# Side-chain replacements in an antibody Fv against a BspA family protein

The target was the BspA family leucine-rich repeat surface protein from Olsenella sp. AM30-3LB.

Target sequence: HFDTSQVTDMRWMFRGCESLTSLDVSSFDTSEVTDMDYMFYDCRSLTLLDVSHFDTSKVTSMRNMFYDCSSLNKITFGDKFVIN

Starting Fv, numbered sequentially along each chain: VH: DVQLQQSGAELVRPGASVKLSCKASGYTFPLATIHWVKQTPVHGLEWIGAIGFYIDATAYSQKFKGKATKTADKSSSTAYMELRSLTSEDSAVYYCTIWPFDNPKPMYWGQGTLVTVSS VL: DIVMTQSPKSMSMSVGERVTLSCKASENDDYYISWYQQKPEQSPKLLIYGDSTRYTGVPDRFTGSGSATDFTLTLSSVQAEDLADYYCGQYDPFRFTFGAGTKLELK

The two are predicted to dock like this:
């Protein structure tokens, strides 16, 4: 599994995963991330997304992070998900 | 039919607070975001901030941090904005607009609420 | 902070004339822009989103174009009902920034 504890840039990480119906990001450490632009852009088949463990306190940009996730009907945010 | 019904006009004194409401109905998208916009002749349209009915998070324009606070009641589909420490510069029409979280575009607007701050 | 600069501030037109309104962003930050029409005592109405996509029911005489920092709204043949204030702005779920507007008036 990928260690994200030092990652600062998660831009475009799942951009265009149009056929993906589920996605488990529970292992991601976002505490040092500063940019999440387009991270889930165009994930058209995703119905649920759990980002309750995301810490966005250092994130300065989330441009179009969830744009055109047209099947998404539930998203779970945590206490550290803040929008700057 | 998507409708946004805003609370009525307010005449208030300097230093007071006012709480504006925006009740949404008729929308079918499950993830909805309410944005608040101030309009004056001098500045035109200015974004104040956003709040989601299904998102426990808020966003504010830097200009309006400390002036405005926003809350939402999911069960009644009503967003609120409180303006504090009012001055004559807060006199404006305040709009709310609603759009889907996943495909944003400001296509539905409330009728506006006139706030007049007068001593 | 991004500044959206609209020009001209106002314009007097005759019905049937072609009109081009300008909207410039202070930097290229790759946000989508939108255009709004506002008539006196009415709420703004969406005309164009995603830089150039007409919203449902908007007549095709309205055309949005441009990219990066320079955007335009063109009316190919102005009608009496088009006399209004026009605003551009950048948007996404967590951000919404407007220009100061252009007033389109009857000559």

All structures and binding outcomes were predicted, and none was tested experimentally.

## Design 1

Heavy D56G, heavy D102S and light Y31F were expected to leave the complex about as strong as before. Heavy S102 kept the backbone hydrogen bond with target D68 and added a bond to target C69, while heavy G56 grazed target F77. Light F31 lay against target R63, as tyrosine had, but light Y32 lost target N64. The starting Fv remained the template for further replacements.

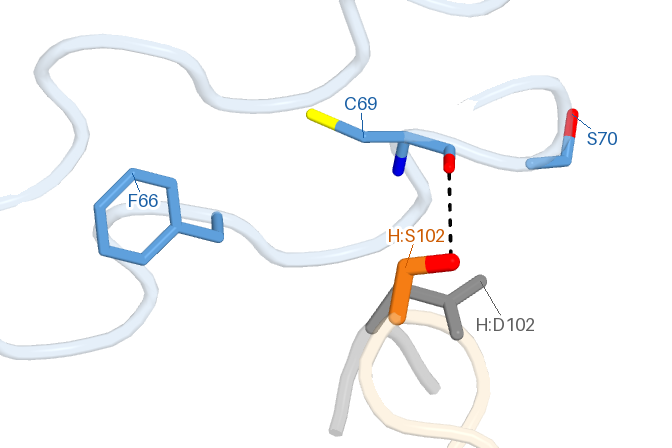
Heavy D102S with target F66, C69 and S70, showing the old side chain in gray, the new in orange and the target in blue. Dashes in these pictures mark polar contacts in a single prediction; the text follows the consensus of the predictions, so the two can differ.

## Design 2

Light F94Y was predicted to make the Fv bind worse. The phenylalanine had rested on target I83, a nonpolar partner that may poorly accommodate an added hydroxyl. No reliable pose emerged to check this inference.

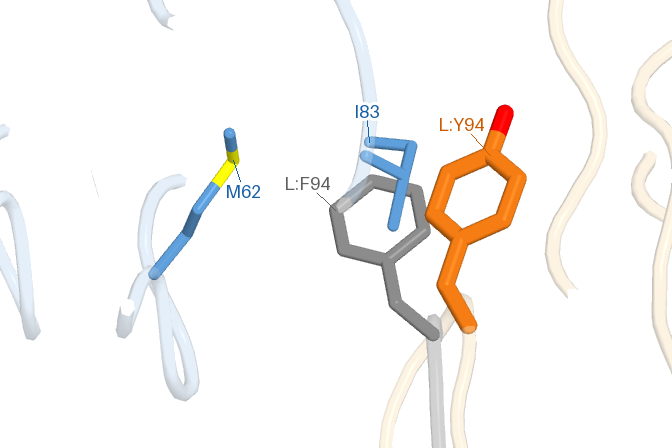
Light F94Y with target M62 and I83.

## Design 3

The model suggested that heavy G52L, heavy D102T and light G50E left affinity far higher than before. Heavy T102 kept the backbone bond with target D68 and added packing against target F66 and C69, plausibly helped by its methyl group and lack of charge. Light E50 hydrogen-bonded to target Y67, which glycine had not reached, despite approaching the like-charged target D68. Heavy N103 gained a bond to that aspartate, while heavy L52 made no steady contact. All three replacements entered the template, their contributions unresolved.

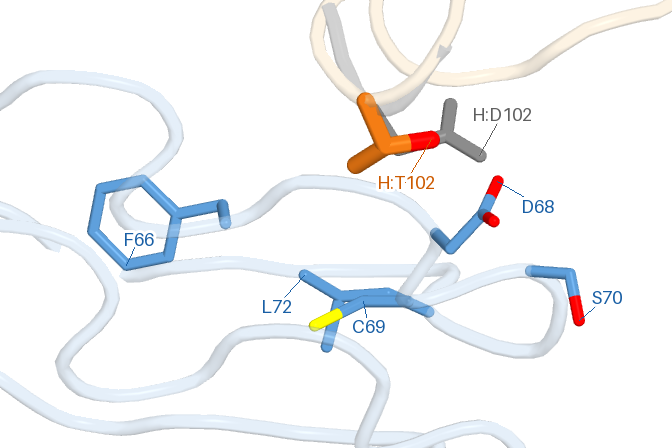
Heavy D102T with target F66, D68, C69, S70 and L72.

## Design 4

Modeling suggested that, upon heavy T102Y, heavy P104L and light Y91K, the Fv lost much affinity. Heavy Y102 extended to target S70 and L72, and heavy L104 stayed on target Y67. Light K91, however, lost the tyrosine's hydrogen bond and packing with target Y67, which may have outweighed the new contacts.

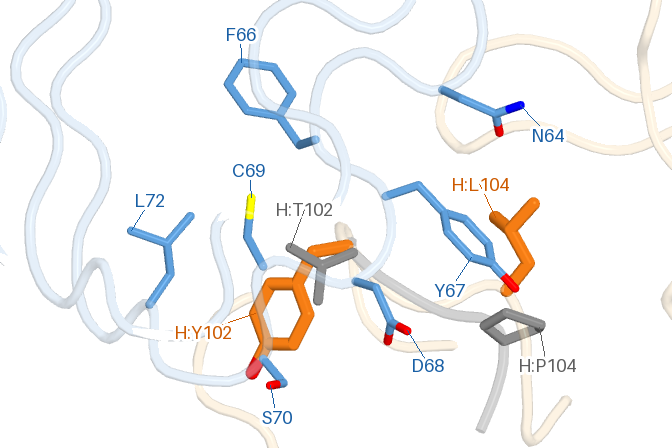
Heavy T102Y and P104L with target F66, Y67, S70 and L72.

## Design 5

Relative to the template, heavy T58A, light Y32F and light Y49Q seemed to disfavor complex formation in the model. Lacking the hydroxyl, light F32 lost the hydrogen bond to target Y41, along with most of its packing. This was the likeliest cause, since the other two positions had made only glancing contacts.

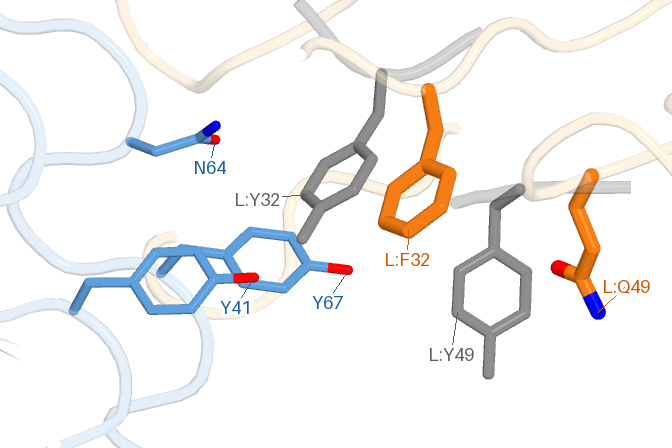
Light Y32F and Y49Q with target Y41, N64 and Y67.

## Design 6

Computationally, the Fv carrying light Y91D bound less favorably than the template. The tyrosine had packed against and hydrogen-bonded to target Y67, whereas the short, charged aspartate only brushed target N64. This single replacement suggested that the ring and its hydroxyl suited the site.

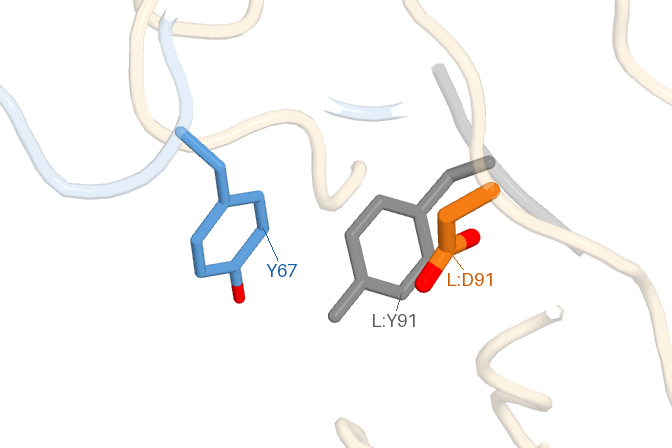
Light Y91D with target Y67.

## Design 7

Heavy T102S, heavy N103Y and light D92N were expected to weaken the complex greatly. Heavy S102 bonded to the backbone of target C69 but lost target F66. Heavy Y103 traded a hydrogen bond to target D68 for packing on target Y67. Light N92 lost the bond to the backbone of target N64, and light Y32 that to target Y41, suggesting a cumulative loss of polar contacts.

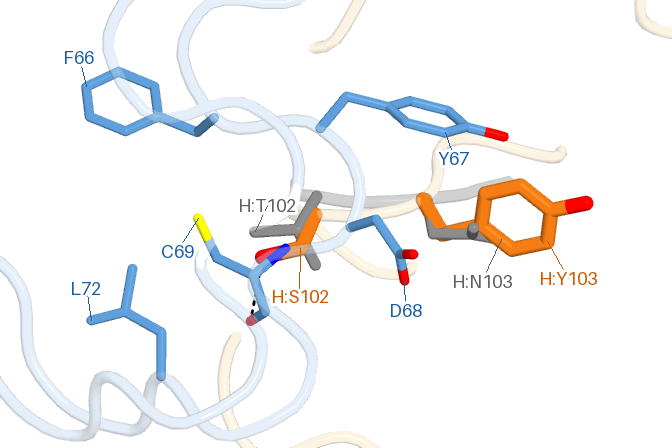
Heavy T102S and N103Y with target F66, Y67, D68 and C69.

## Design 8

Heavy A57I was predicted to make the Fv bind better. Alanine had scarcely reached target I83, whereas isoleucine packed against both target F77 and I83, and heavy A59 also settled on the latter. The larger side chain probably covered this hydrophobic patch more fully, and it joined the template.

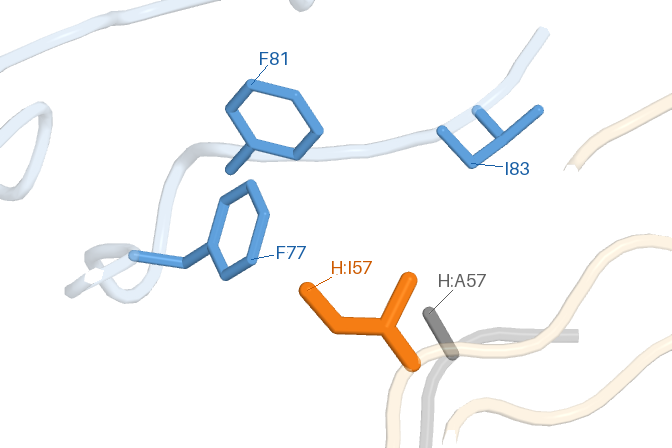
Heavy A57I with target F77, F81 and I83.

## Design 9

The model suggested that heavy T102S, light D29T and light Y91D left affinity far lower. Heavy S102 again lost target F66, and light T29 gave up a backbone hydrogen bond to target R63. Light D91, already unfavorable alone, again failed to engage target Y67 and probably explained part of the decline.

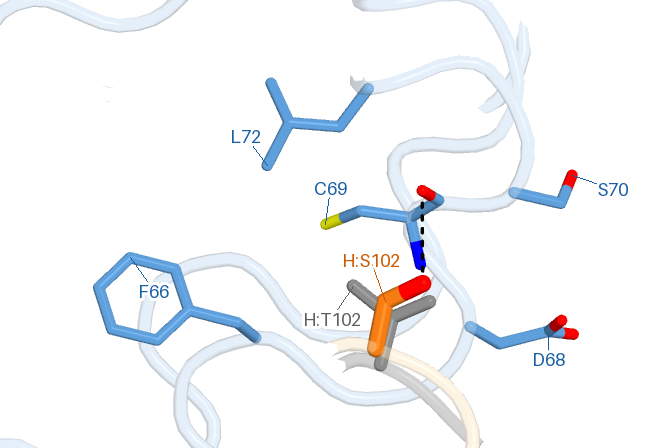
Heavy T102S with target F66, D68, C69, S70 and L72.

## Design 10

Upon heavy F101W, the Fv lost much of its modeled affinity. Tryptophan kept target F66 but exchanged target I75 for F77. Light Y32 also lost its bond to target Y41, and light E50 its packing on target Y67, so the bulkier ring may have shifted the wider interface.

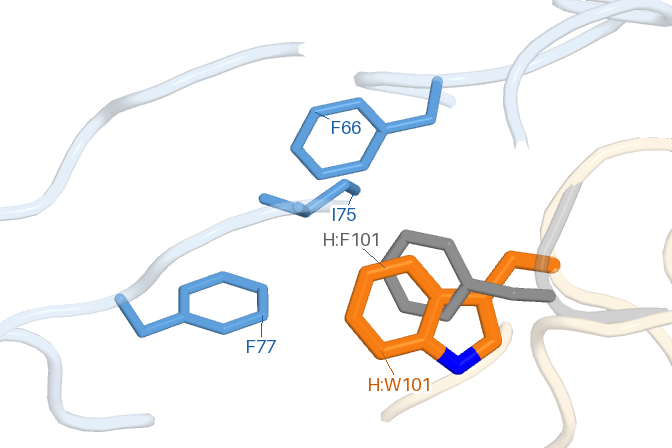
Heavy F101W with target F66, I75 and F77.

## Design 11

Relative to the template, heavy L31W, heavy Y54R and light F94I strongly disfavored predicted complex formation. Heavy W31 kept target I75 but lost L72 and N73, heavy R54 left the like-charged target K74, and light I94 held target I83 without M62. Thinner packing at all three sites plausibly outweighed gains elsewhere.

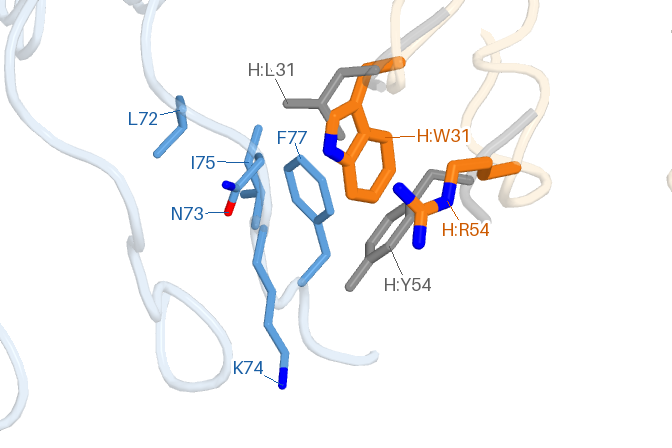
Heavy L31W and Y54R with target L72, N73, K74 and I75.

## Design 12

Computationally, the Fv carrying heavy L52H, I55L and T102L bound far less favorably than the template. Heavy L52 and I55 had both lain against target F77, and heavy T102 against target F66 and C69. The new pose was too uncertain for contacts to explain the result.

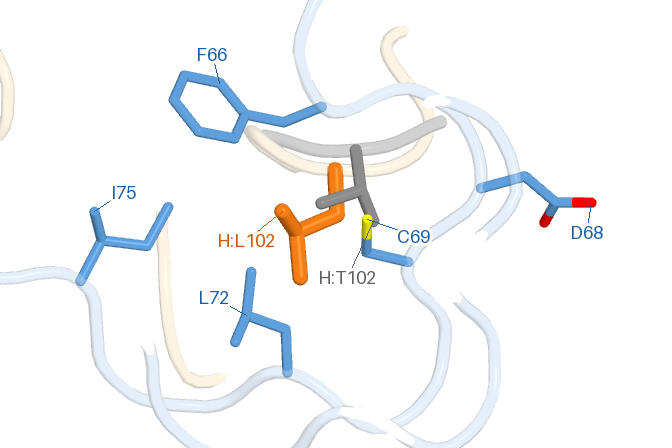
Heavy T102L with target F66, D68, C69, L72 and I75.

## Design 13

Heavy L31E, heavy I57F and light D29E were expected to weaken the complex sharply. Heavy F57 added target F81, and light E29 kept its backbone bond to target R63. Heavy E31, however, lost all of leucine's packing on target L72, N73 and I75, a largely nonpolar patch probably ill suited to a carboxylate. Light Y91 also lost its bond to target Y67.

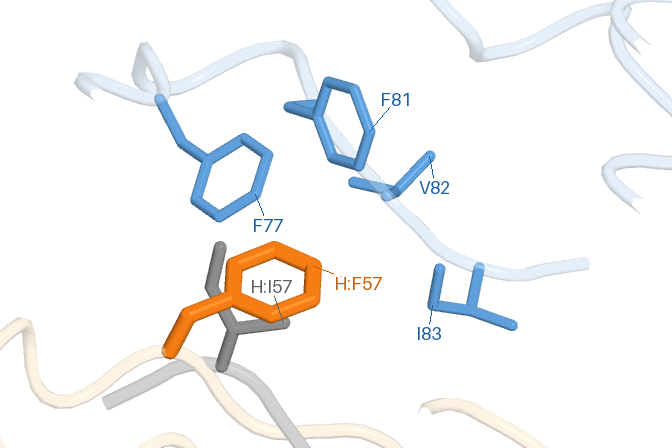
Heavy I57F with target F77, F81, V82 and I83.

## Design 14

Heavy F101V, heavy N103G and light Y31G were predicted to make the Fv bind better. Each shed contacts: heavy V101 kept target F66 but lost I75, heavy G103 lost the bond to target D68, and light G31 only skimmed target R63. Elsewhere, light D29 formed a salt bridge with that arginine, light D92 packed against it, and light R95 bonded to the backbone of target N84. The smaller residues may have let the light chain settle more favorably. All three were carried into the template.

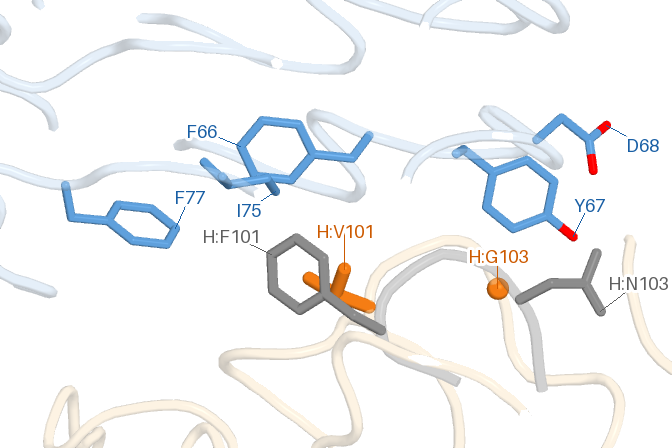
Heavy F101V and N103G with target F66, Y67, D68 and I75.

## Design 15

The model suggested that heavy Y54F, heavy G103A and light F94L left affinity much lower than before. Heavy F54 lost target K74, heavy A103 made no stable contact, and light L94 kept target I83 but not M62. Light Y91 also disengaged from target Y67, so part of the cost may have been indirect.

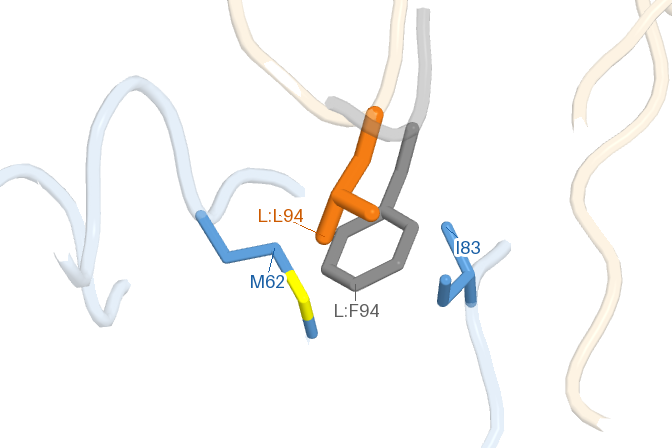
Light F94L with target M62 and I83.

## Design 16

Modeling suggested that, upon heavy L52N, light G31Y and light Y91N, affinity fell steeply. Light Y31 regained packing on target R63, but heavy N52 lost target F77, and light N91 lost target N64 and Y67. Asparagine was probably too small or polar to pair with either aromatic ring.

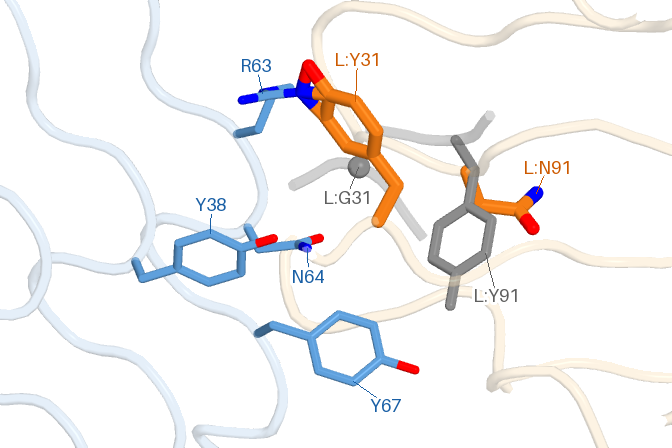
Light G31Y and Y91N with target Y38, R63, N64 and Y67.

## Design 17

Relative to the template, heavy A59V, heavy G103N and light D29N seemed to disfavor the modeled complex strongly. Both heavy positions kept similar contacts, but neutral light N29 replaced the salt bridge to target R63 with a backbone bond and packing. Light Y91 lost target Y67, and light D92 its bond to target N64. The missing charge may have loosened this region, although its effect was not isolated.

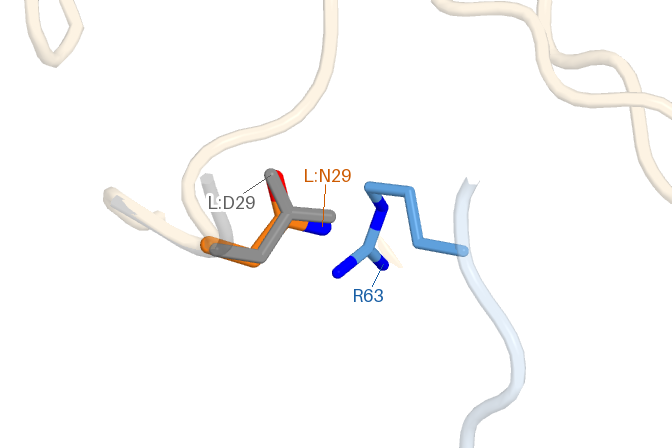
Light D29N with target R63.

## The final design and the target's preferences

Design 14 was the overall best and was predicted to bind far better than the starting Fv. It carried heavy G52L, A57I, F101V, D102T and N103G, with light Y31G and G50E.

Final Fv: VH: DVQLQQSGAELVRPGASVKLSCKASGYTFPLATIHWVKQTPVHGLEWIGAILFYIDITAYSQKFKGKATKTADKSSSTAYMELRSLTSEDSAVYYCTIWPVTGPKPMYWGQGTLVTVSS VL: DIVMTQSPKSMSMSVGERVTLSCKASENDDGYISWYQQKPEQSPKLLIYEDSTRYTGVPDRFTGSGSATDFTLTLSSVQAEDLADYYCGQYDPFRFTFGAGTKLELK

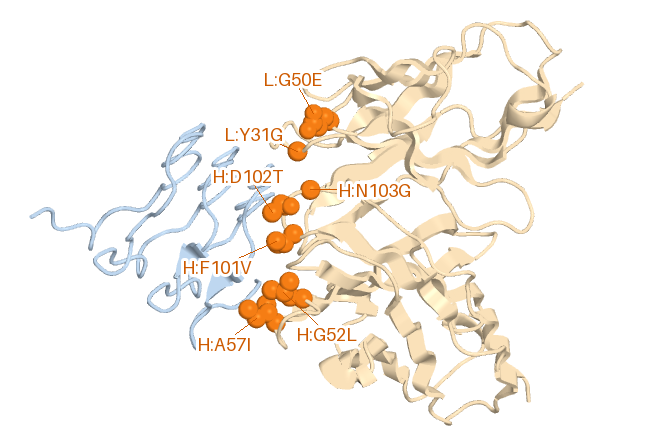
The final complex, with the target pale blue, the Fv pale orange and side chains differing from the start as orange spheres.

In the heavy chain, the predictions favored aliphatic side chains over the target's hydrophobic surface: heavy L31 on target L72 and I75, and heavy L52, I55 and I57 around target F77. Heavy Y54 covered target K74, while compact heavy V101, T102 and G103 suited the target loop from F66 to C69.

In the light chain, they favored tyrosines that both packed and hydrogen-bonded, light Y91 to target Y67 and light Y32 to target Y41. Light F94 spanned target M62 and I83, and acidic light D29, E50 and D92 engaged target R63, Y67 and N64, respectively.

Single replacements argued against tryptophan at heavy 101, aspartate at light 91 and tyrosine at light 94. Combined replacements suggested, less directly, avoiding polar residues at heavy 31 and 52, loss of the charge at light 29, and anything that parted light Y91 from target Y67.